A row of strands studded with glutamates, broken by an occasional arginine or lysine and edged by a loop of mostly small residues, poses an awkward chemical problem: a binder must accommodate both signs of charge while finding surface to bury. Here that site belongs to the phage gp6-like head-tail connector protein from Sphingobacterium, and the binder is an antibody Fv. All structures and outcomes are predictions from modelled interfaces, not measurements.

Target sequence: MLNIEILEVIGSEPVTLQEAKKYCKVDEDYTEEDSLITELISSARSSIEQWANISLVEKRIKVYSDTTKTLWLPCSPVIEIEGVEDNEGNAIPFDQTIKFKVRIEQPGGYFITYKSGFKPLPTDLKIAVLKQVATDFDNRENFIVNGNNQQQSGTNLANSTKNFVRPYSRNLWL

Starting design: VH: QVQLVQSGAEVKKPGASVKVSCKAFGYTFTSYDIHWVRQAPGQGLEWVGWIRPNYVLTRYAQKFQGRVTMTRDTSISTAYMELSRLRSDDTAVYYCARLKFSGGNFLDSWGQGTMVTVSS VL: DIQMTQSPSSVSASVGDRVTIACQASQYISNFLNWYQQRPGKAPQLLIYAASNLQSGVPSRFSGSGSGTDFTLTINSLQPEDFATYYCQQSYKARWTFGGGTKLEIK

Predicted structure:
Amino acid sequence: MLNIEILEVIGSEPVTLQEAKKYCKVDEDYTEEDSLITELISSARSSIEQWANISLVEKRIKVYSDTTKTLWLPCSPVIEIEGVEDNEGNAIPFDQTIKFKVRIEQPGGYFITYKSGFKPLPTDLKIAVLKQVATDFDNRENFIVNGNNQQQSGTNLANSTKNFVRPYSRNLWL
Amino acid sequence: QVQLVQSGAEVKKPGASVKVSCKAFGYTFTSYDIHWVRQAPGQGLEWVGWIRPNYVLTRYAQKFQGRVTMTRDTSISTAYMELSRLRSDDTAVYYCARLKFSGGNFLDSWGQGTMVTVSS
Amino acid sequence: DIQMTQSPSSVSASVGDRVTIACQASQYISNFLNWYQQRPGKAPQLLIYAASNLQSGVPSRFSGSGSGTDFTLTINSLQPEDFATYYCQQSYKARWTFGGGTKLEIK
């Protein structure tokens, strides 16, 4: 069983409010939509992160694993592995052979702490966030007309967004 | 922004128990270990133990094994250290501190300390 | 348990001096060695982690070095606020241990 905890969000959203407003063709001075667009940025970023198992914003992550074999680290890419401990708090040597997996030779459960994210964030992924925000923004009236202004994370990515993100998805390694 | 706030000073008689609290602010309490460290008057720092709140795992220094119990209440983001069968040499300031990993493992945030005085 | 031995136990120095504090572990601890500063009446504060990394907000006049069993903390060009007690601490084995402390006093 793999238990994943986000310890810290180190970076900010991959796009700014003004960048998203510009992409949605909303005037810089028009602030009536700022709250909605801010929510759409977070929703789009979270949806892409969940779908592709990546970190668009830099994070410090802790995972627990009860295996003694190779562990695939979620929320790629790995910037740096910061430590491995056993259940008693002893520091454990480890062998990192590829940036998205760790091999631990000793039996038992382990806690692994690492930073994840892109350095630098690829332009394609930034554009993917903007495209998804614009798609969701264009569809907001359908939700309002039906008496519901809801955005869903992870399950509402447009096919064009998925195609843009797919080369970065860790899921392709399985 | 991370802050640990401890309960107030306590005076106890030998043989009693004391329970010190440590309330966490500004971070996800269950994601970080809490360590307890004490300091007798005029003396150095002495590690007491730690608790991993999400897994309810604990480890204690050998000297305190059998006398110390570390617990937590995740609904109020609070860790506790209880020391029983108190002796006069347990008189100390008791600190809680948060374990962080960032290219190493260390105590990055400390509570203000709780003075526990054990006297007859 | 890993015993941590600091030397000296105290040192007197003047503002502007360079001071070096030693810490020795009773067994191998790799670079899992932290340094804390404690001002009188205050909780300890982290200075250096993993032997040589400065914590955010710590002035560059502080530096740490060492690996294995022998470690040093160096303070270049002492300032008035540096007069405090300094502790090393191993984080390699689960029952963490501190050094005995080094009190830095103004001459």
């Amino acid at each position: 069983m793999l238990n994943i905890e986000i310890l810290e969000v180190i970076g900010s959203e991959p796009v700014t409010l003004q960048e998203a407003k510009k992409y949605c063709k909303v005037d810089e001075d028009y602030t009536e939509e700022d709250s909605l667009i801010t929510e759409l940025i977070s929703s789009a970023r979270s949806s892409i992160e969940q779908w592709a198992n990546i970190s668009l914003v830099e994070k410090r992550i802790k995972v627990y694993s009860d295996t003694t074999k190779t562990l695939w680290l979620p929320c790629s890419p790995v910037i740096e592995i910061e430590g491995v401990e056993d259940n008693e708090g002893n520091a454990i040597p480890f062998d990192q052979t590829i940036k998205f997996k760790v091999r631990i030779e000793q039996p038992g459960g382990y806690f692994i702490t690492y930073k994840s994210g892109f350095k630098p964030l690829p332009t394609d992924l930034k554009i993917a966030v903007l495209k998804q925000v614009a798609t969701d923004f264009d569809n907001r009236e359908n939700f309002i007309v039906n008496g519901n202004n809801q955005q869903q994370s992870g399950t509402n990515l447009a096919n064009s967004t998925k195609n843009f993100v797919r080369p970065y998805s860790r899921n392709l390694w399985l | 922004q991370v802050q640990l706030v401890q309960s107030g000073a306590e005076v106890k008689k030998p043989g009693a128990s004391v329970k010190v609290s440590c309330k966490a602010f500004g971070y996800t309490f269950t994601s970080y270990d809490i360590h307890w460290v004490r300091q007798a008057p005029g003396q150095g720092l002495e590690w007491v133990g730690w608790i991993r709140p999400n897994y309810v795992l604990t480890r204690y220094a050998q000297k305190f094994q059998g006398r110390v119990t570390m617990t937590r209440d995740t609904s109020i983001s609070t860790a506790y250290m209880e020391l029983s069968r108190l002796r006069s040499d347990d008189t100390a300031v008791y600190y809680c501190a948060r374990l962080k990993f960032s290219g190493g493992n260390f105590l990055d945030s400390w509570g203000q300390g709780t003075m526990v005085t054990v006297s007859s | 348990d890993i015993q941590m031995t600091q030397s000296p136990s105290s040192v007197s120095a003047s503002v502007g001096d360079r001071v070096t504090i030693a810490c020795q572990a009773s067994q191998y601890i790799s670079n899992f060695l932290n340094w804390y500063q404690q001002r009188p009446g205050k909780a300890p504060q982290l200075l250096i982690y993993a032997a040589s990394n400065l914590q955010s907000g710590v002035p560059s006049r502080f530096s740490g070095s060492g690996s294995g069993t022998d470690f040093t903390l160096t303070i270049n060009s002492l300032q008035p606020e540096d007069f405090a007690t300094y502790y090393c601490q191993q984080s390699y084995k689960a029952r963490w241990t501190f050094g005995g402390g080094t009190k830095l006093e103004i001459k």

Numbering runs sequentially along each chain, without an antibody scheme. Each trial mutates the incumbent, the best design so far.

Problem 1. Heavy-chain F101, in CDR-H3, rests against target E85 and T113, while light-chain S91, in CDR-L3, grazes target A91. Would heavy-chain F101Y + light-chain S91Y bind better or worse than the starting design?

Solution. Worse, by prediction, so both are dropped. No reliable pose emerges. Either added bulk or a new hydroxyl may fit poorly, but the two mutations cannot be judged separately.

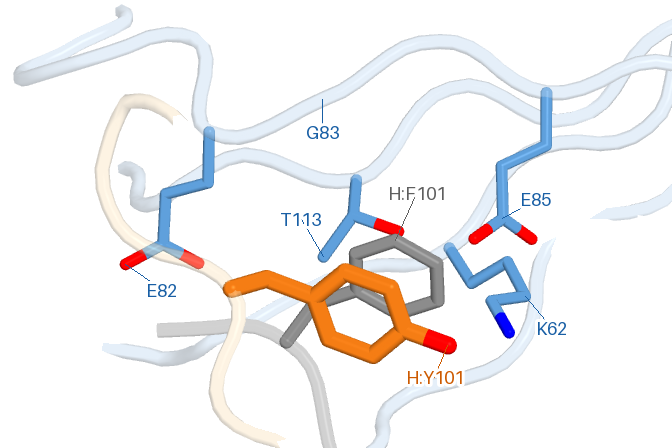
Heavy-chain F101Y beside target K62, E82, G83, E85 and T113, with the old side chain gray, the new one orange and target residues blue. The close-ups each come from a single predicted structure, whose polar contacts are dashed; a bond that most other predictions lack is treated as absent in the text.

Problem 2. Heavy-chain G103, in CDR-H3, just reaches target E82, and light-chain K93, in CDR-L3, brushes target N90. Does binding get worse or better with heavy-chain G103R + light-chain K93H?

Solution. Worse, the prediction says, and the incumbent stays. Arginine near a glutamate looks attractive, but replacing glycine can crowd or strain a loop. Without a trustworthy pose, neither mutation can be singled out.

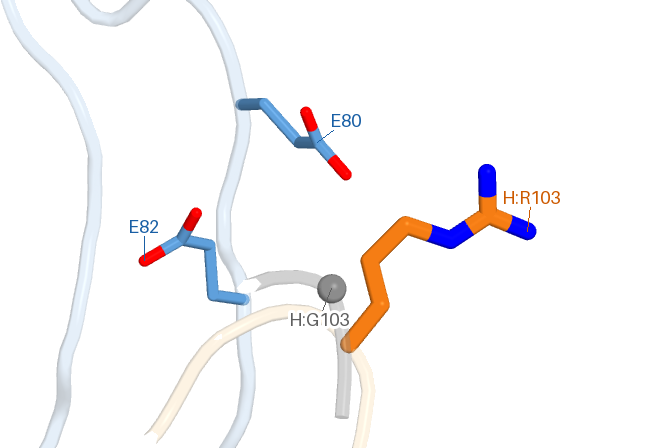
Heavy-chain G103R beside target E80 and E82.

Problem 3. Light-chain K93 makes only that glancing contact with target N90. Is K93L alone a good or bad idea for binding?

Solution. A bad idea: predicted binding drops, so lysine stays. This position may prefer a long, charged side chain, though the variant's placement is too uncertain to supply an explanation.

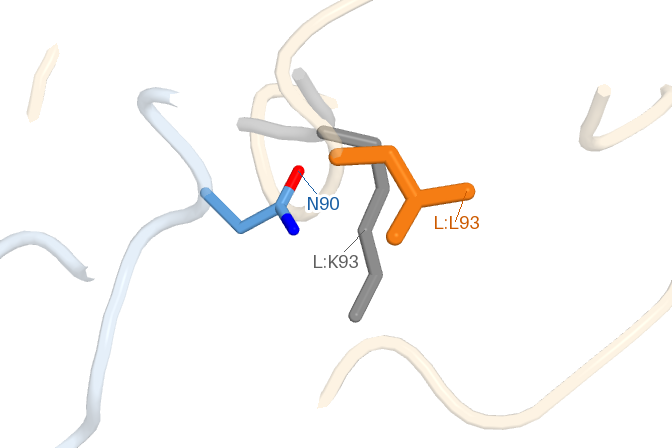
Light-chain K93L beside target N90.

Problem 4. Heavy-chain S31, in CDR-H1, hydrogen-bonds through its backbone to target K62. Does S31A bind less well than the incumbent?

Solution. No, it is predicted to bind better and becomes the incumbent. The pose shifts, and alanine settles against target L7 and E8. Heavy-chain T28 and Y32 gain hydrogen bonds to target E8, and heavy-chain D33 escapes the like charge of target E85. These gains plausibly outweigh the packing lost by heavy-chain W50 on target E88 and heavy-chain R52 on target F111.

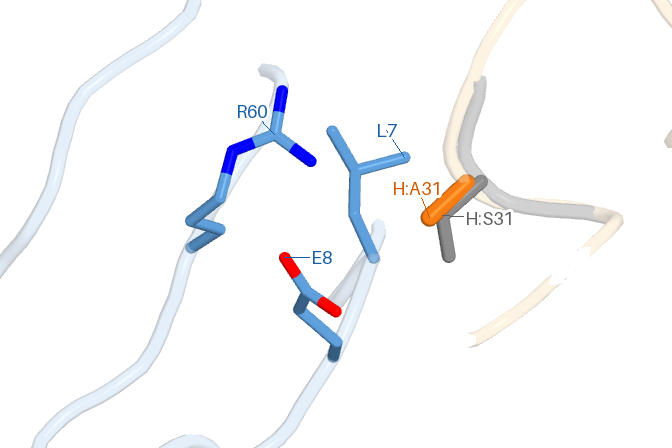
Heavy-chain S31A beside target L7, E8 and R60, with the old binder laid onto the new pose.

Problem 5. Heavy-chain R52, in CDR-H2, forms a salt bridge with target E85 but lies near the positive target K62. Would you expect R52H to loosen the binder's hold?

Solution. Yes, the modelled hold loosens, and arginine stays. Histidine only skims target K62. The lost salt bridge is a likely cause, along with heavy-chain D33 again approaching target E85 and heavy-chain T28 losing its hydrogen bond.

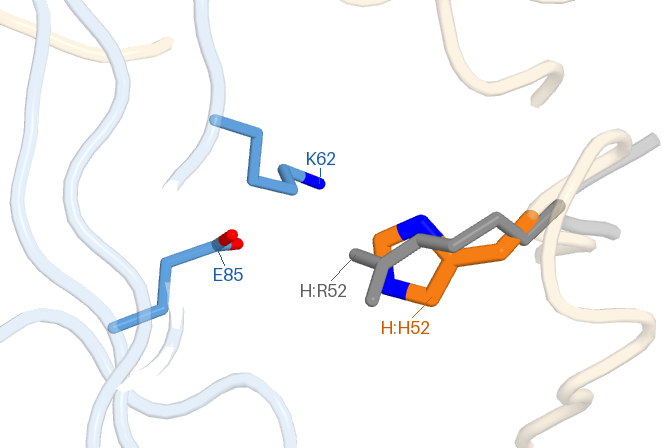
Heavy-chain R52H beside target K62 and E85.

Problem 6. Heavy-chain F101 now leans on target E82. Would F101S bind better or worse than the incumbent?

Solution. Far worse, as computed, so it is discarded. There is no dependable pose to inspect, but serine is probably too small and polar to replace the ring's packing surface.

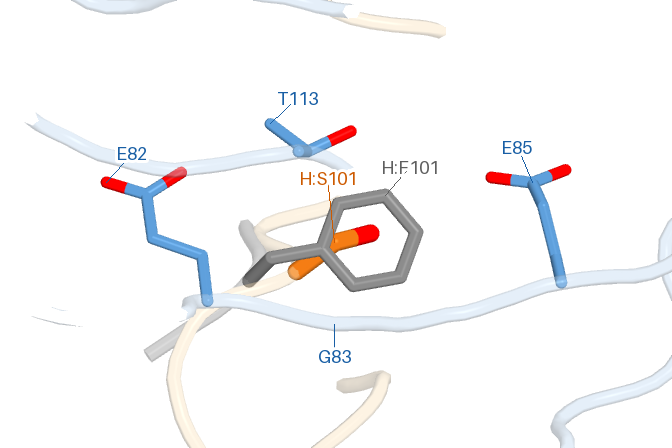
Heavy-chain F101S laid onto the earlier design's pose, beside target E82, G83, E85 and T113.

Problem 7. Heavy-chain R59, in CDR-H2, hydrogen-bonds to the backbone of target E88, and heavy-chain F101 still meets target E82. Does binding get worse or better with R59N + F101M?

Solution. Better, the prediction says, and both are carried forward. Asparagine hardly reaches target E88, while methionine lies across target E82, G83 and T113. Its flexible chain may follow the strands more closely than a rigid ring, although neither mutation is tested alone.

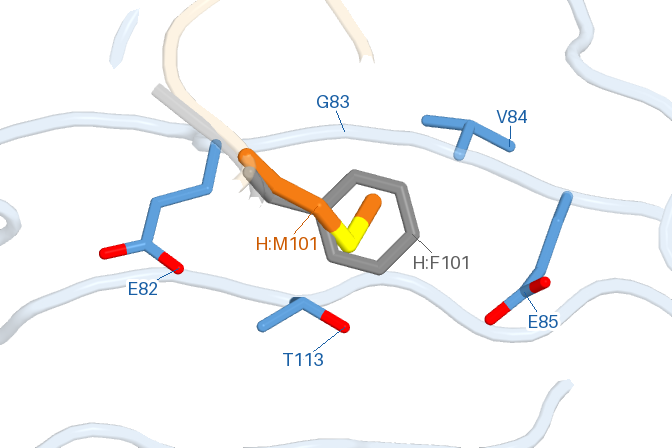
Heavy-chain F101M beside target E82, G83, V84, E85 and T113.

Problem 8. Heavy-chain N105, in CDR-H3, has only faint contact with target A91. Is N105F a good or bad idea for binding?

Solution. A good idea: predicted affinity rises, making this the incumbent. Phenylalanine covers target G83, E85 and A91, taking over the glycine contact from heavy-chain M101. The small glycine and alanine probably leave room for a ring to bury surface that asparagine cannot.

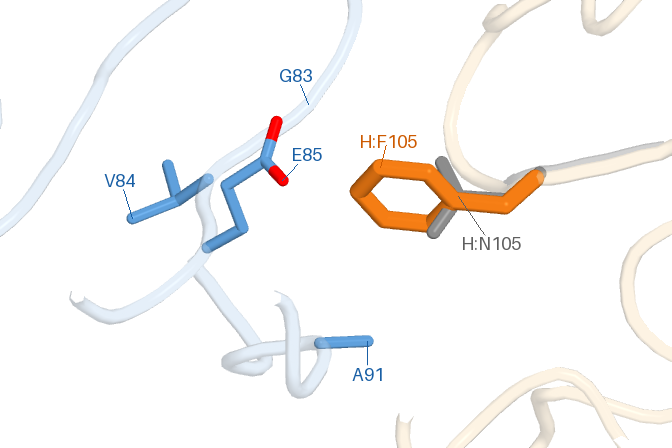
Heavy-chain N105F beside target G83, V84, E85 and A91.

Problem 9. Light-chain S91 still grazes target A91. Does S91G bind less well than the incumbent?

Solution. No, it is expected to bind about as well, and the incumbent stands. Glycine keeps the same marginal contact, suggesting that the serine hydroxyl contributes little.

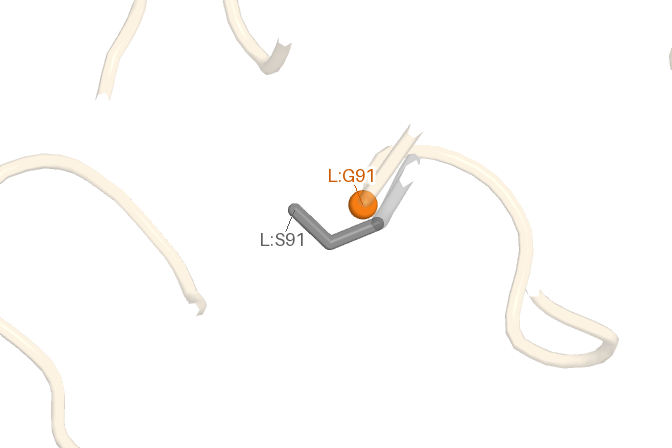
Light-chain S91G, with no target residue close enough to draw.

Problem 10. Light-chain R95, in CDR-L3, has no consistent target contact. Would you expect R95V to loosen the hold?

Solution. No, the predicted hold is essentially unchanged, and arginine stays. Valine finds no lasting partner either. Heavy-chain N59 gains a hydrogen bond to the backbone of target E88 while light-chain A94 loses its packing against target G89, changes that may cancel.

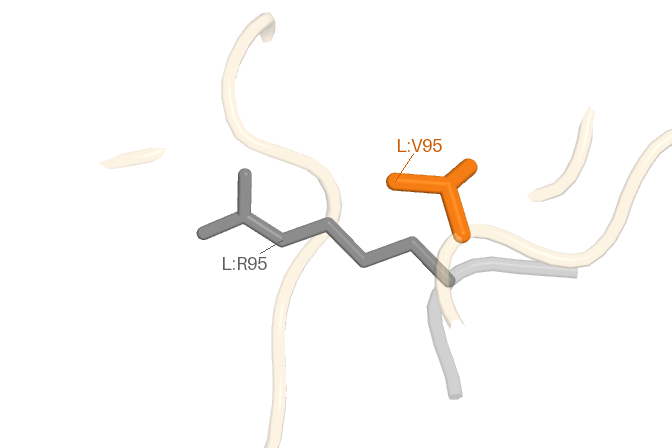
Light-chain R95V, with no target residue near enough to show.

Problem 11. Heavy-chain N54, in CDR-H2, hydrogen-bonds to target E5. Would N54K bind better or worse than the incumbent?

Solution. Neither: computed binding is about the same, so asparagine remains. Lysine lies along target E5 and forms a salt bridge with it. The cost of removing water from the charges and restraining lysine may offset the attraction.

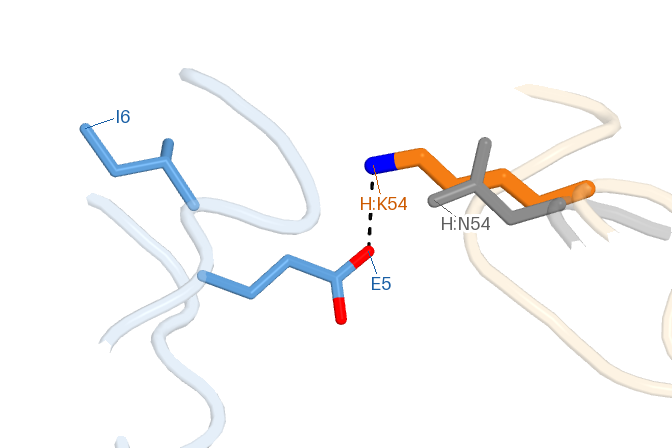
Heavy-chain N54K beside target E5 and I6.

Problem 12. Light-chain Y92, in CDR-L3, rests on target P93 and shares a backbone-to-backbone hydrogen bond with target A91. Does binding get worse or better with Y92S?

Solution. Most likely neither, by prediction, and tyrosine is kept. The proline contact disappears, as does packing between light-chain K93 and target N90. The backbone bond survives and may matter more than the ring.

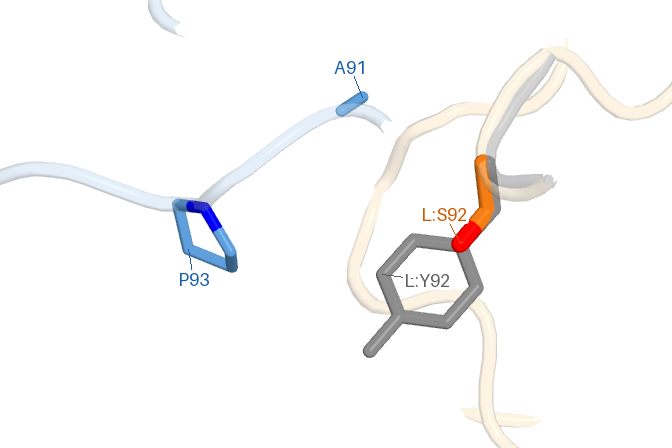
Light-chain Y92S beside target A91 and P93.

Problem 13. Light-chain A94, in CDR-L3, sits against target G89, and its backbone hydrogen-bonds to target N90. Is A94H a good or bad idea for binding?

Solution. Neither, really. Predicted binding holds steady, and alanine stays. Histidine keeps both contacts and adds a hydrogen bond to the backbone of target G89, perhaps merely replacing one made with water.

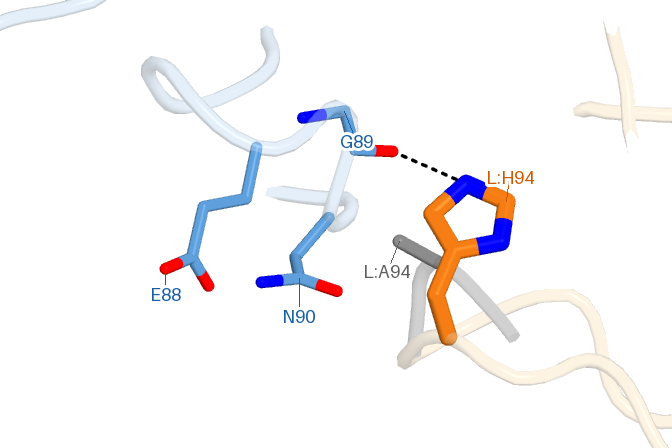
Light-chain A94H beside target E88, G89 and N90.

Problem 14. Heavy-chain Y32, in CDR-H1, hydrogen-bonds to target E8 and nestles against target E8 and R60. Heavy-chain G103 lightly touches target E82. Does Y32E + G104R bind less well than the incumbent?

Solution. Yes, far less well in the prediction, and the pair is rejected. No convincing pose is found. Losing tyrosine's contacts and placing a negative charge near target E8 could both hurt, as could arginine crowding CDR-H3 at heavy-chain position 104, where the glycine only grazes target E82.

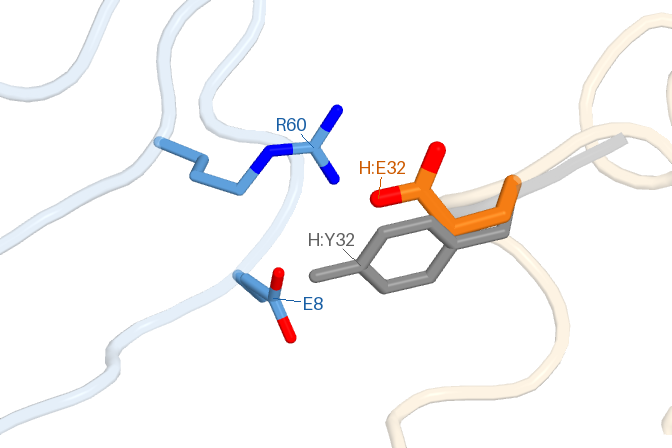
Heavy-chain Y32E laid onto the earlier design's pose, beside target E8 and R60.

Problem 15. Heavy-chain A31 contacts target L7 and E8, with a backbone hydrogen bond to target R60, while heavy-chain Y32 spans target E8 and R60. Would you expect A31R + Y32K to loosen the hold?

Solution. Yes, the modelled hold loosens greatly, and the incumbent stays. Arginine forms a salt bridge with target E5 and a hydrogen bond to the backbone of target L7, but lysine faces the like charge of target R60. Heavy-chain positions 28, 31 and 32 all lose their grip on target E8, which probably outweighs the new bonds.

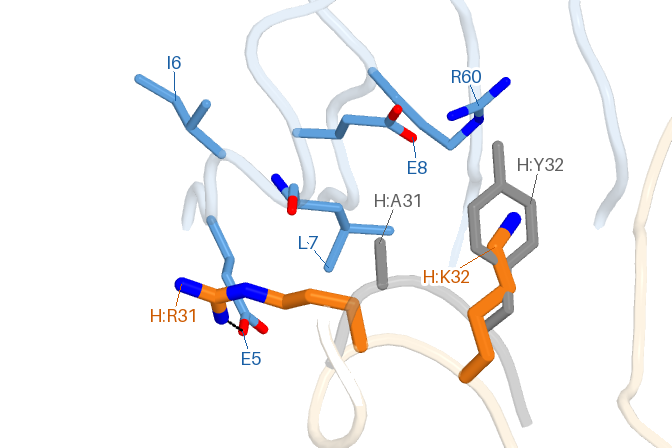
Heavy-chain A31R + Y32K beside target E5, I6, L7, E8 and R60.

Problem 16. Heavy-chain R52 still pairs with target E85, close to target K62. Would R52E bind better or worse than the incumbent?

Solution. Worse, as computed, so arginine remains. Glutamate finds no stable partner, even in target K62, and heavy-chain Y55 loses its hydrogen bond to target E5. As with histidine, the missing salt bridge is the likely cost.

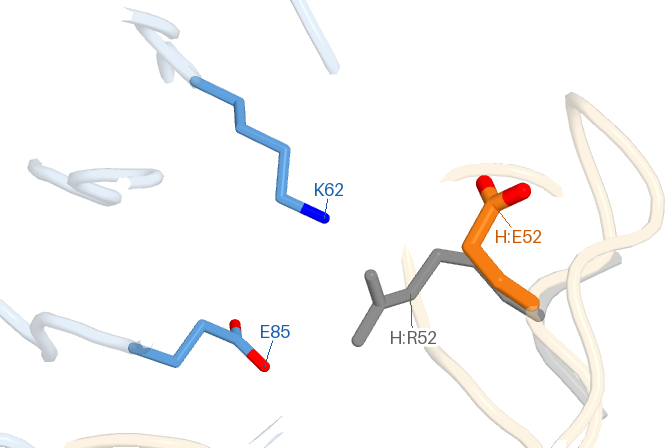
Heavy-chain R52E beside target K62 and E85.

Problem 17. Heavy-chain Y32 engages target E8 and R60, and heavy-chain F105 covers target G83, E85 and A91. Does binding get worse or better with Y32E + F105I?

Solution. Much worse, the prediction says, and neither is kept. The pose shifts: glutamate forms a salt bridge with target K62, and isoleucine retains only target A91. CDR-H1 lets go of target E8, and heavy-chain D33 returns near target E85. Disrupting two patches probably explains the drop, though their shares are unknown.

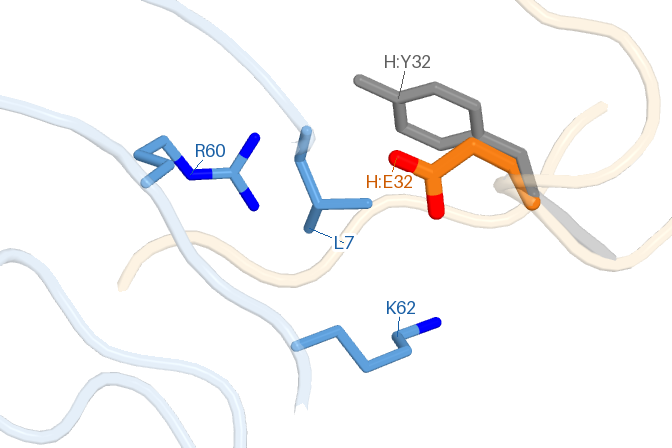
Heavy-chain Y32E beside target L7, R60 and K62, with the old binder laid onto the new pose.

The best design overall comes from trial 8 and carries heavy-chain S31A + R59N + F101M + N105F. It is predicted to bind far better than the start, with moderate confidence in its modelled interface.

Final design: VH: QVQLVQSGAEVKKPGASVKVSCKAFGYTFTAYDIHWVRQAPGQGLEWVGWIRPNYVLTNYAQKFQGRVTMTRDTSISTAYMELSRLRSDDTAVYYCARLKMSGGFFLDSWGQGTMVTVSS VL: DIQMTQSPSSVSASVGDRVTIACQASQYISNFLNWYQQRPGKAPQLLIYAASNLQSGVPSRFSGSGSGTDFTLTINSLQPEDFATYYCQQSYKARWTFGGGTKLEIK

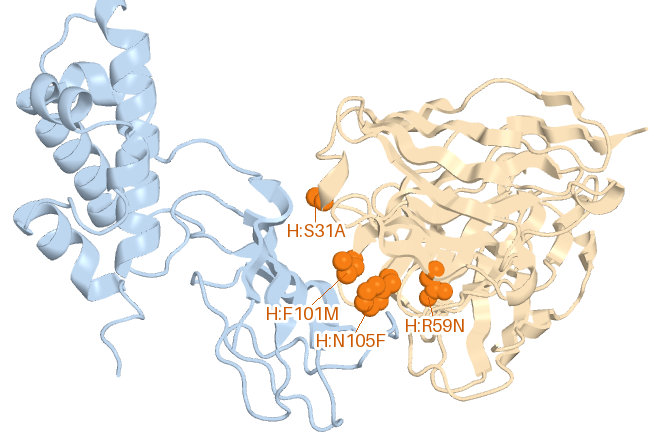
The final complex, with the target pale blue, the binder pale orange and side chains that differ from the start as orange spheres.

Despite this target's many charges, the predictions favor close packing across its strands. In CDR-H1, that means a small alanine at heavy-chain 31, with heavy-chain T28 and Y32 hydrogen-bonding to target E8. In CDR-H3, it means sizeable nonpolar side chains: methionine at heavy-chain 101 (tested only alongside R59N) over target E82 and T113, and phenylalanine at heavy-chain 105 over target G83, E85 and A91. In CDR-H2, they favor arginine at heavy-chain 52 to pair with target E85, while either asparagine or lysine at heavy-chain 54 serves target E5. Light-chain positions 92 and 94 hold the target loop through backbone bonds and tolerate the side chains tried.

The predictions argue against serine at heavy-chain 101, leucine at light-chain 93 and giving up the salt bridge of heavy-chain R52. They also warn against a charge in place of heavy-chain Y32: always tried with a second mutation, it accompanies a large predicted loss every time, even when a new salt bridge forms.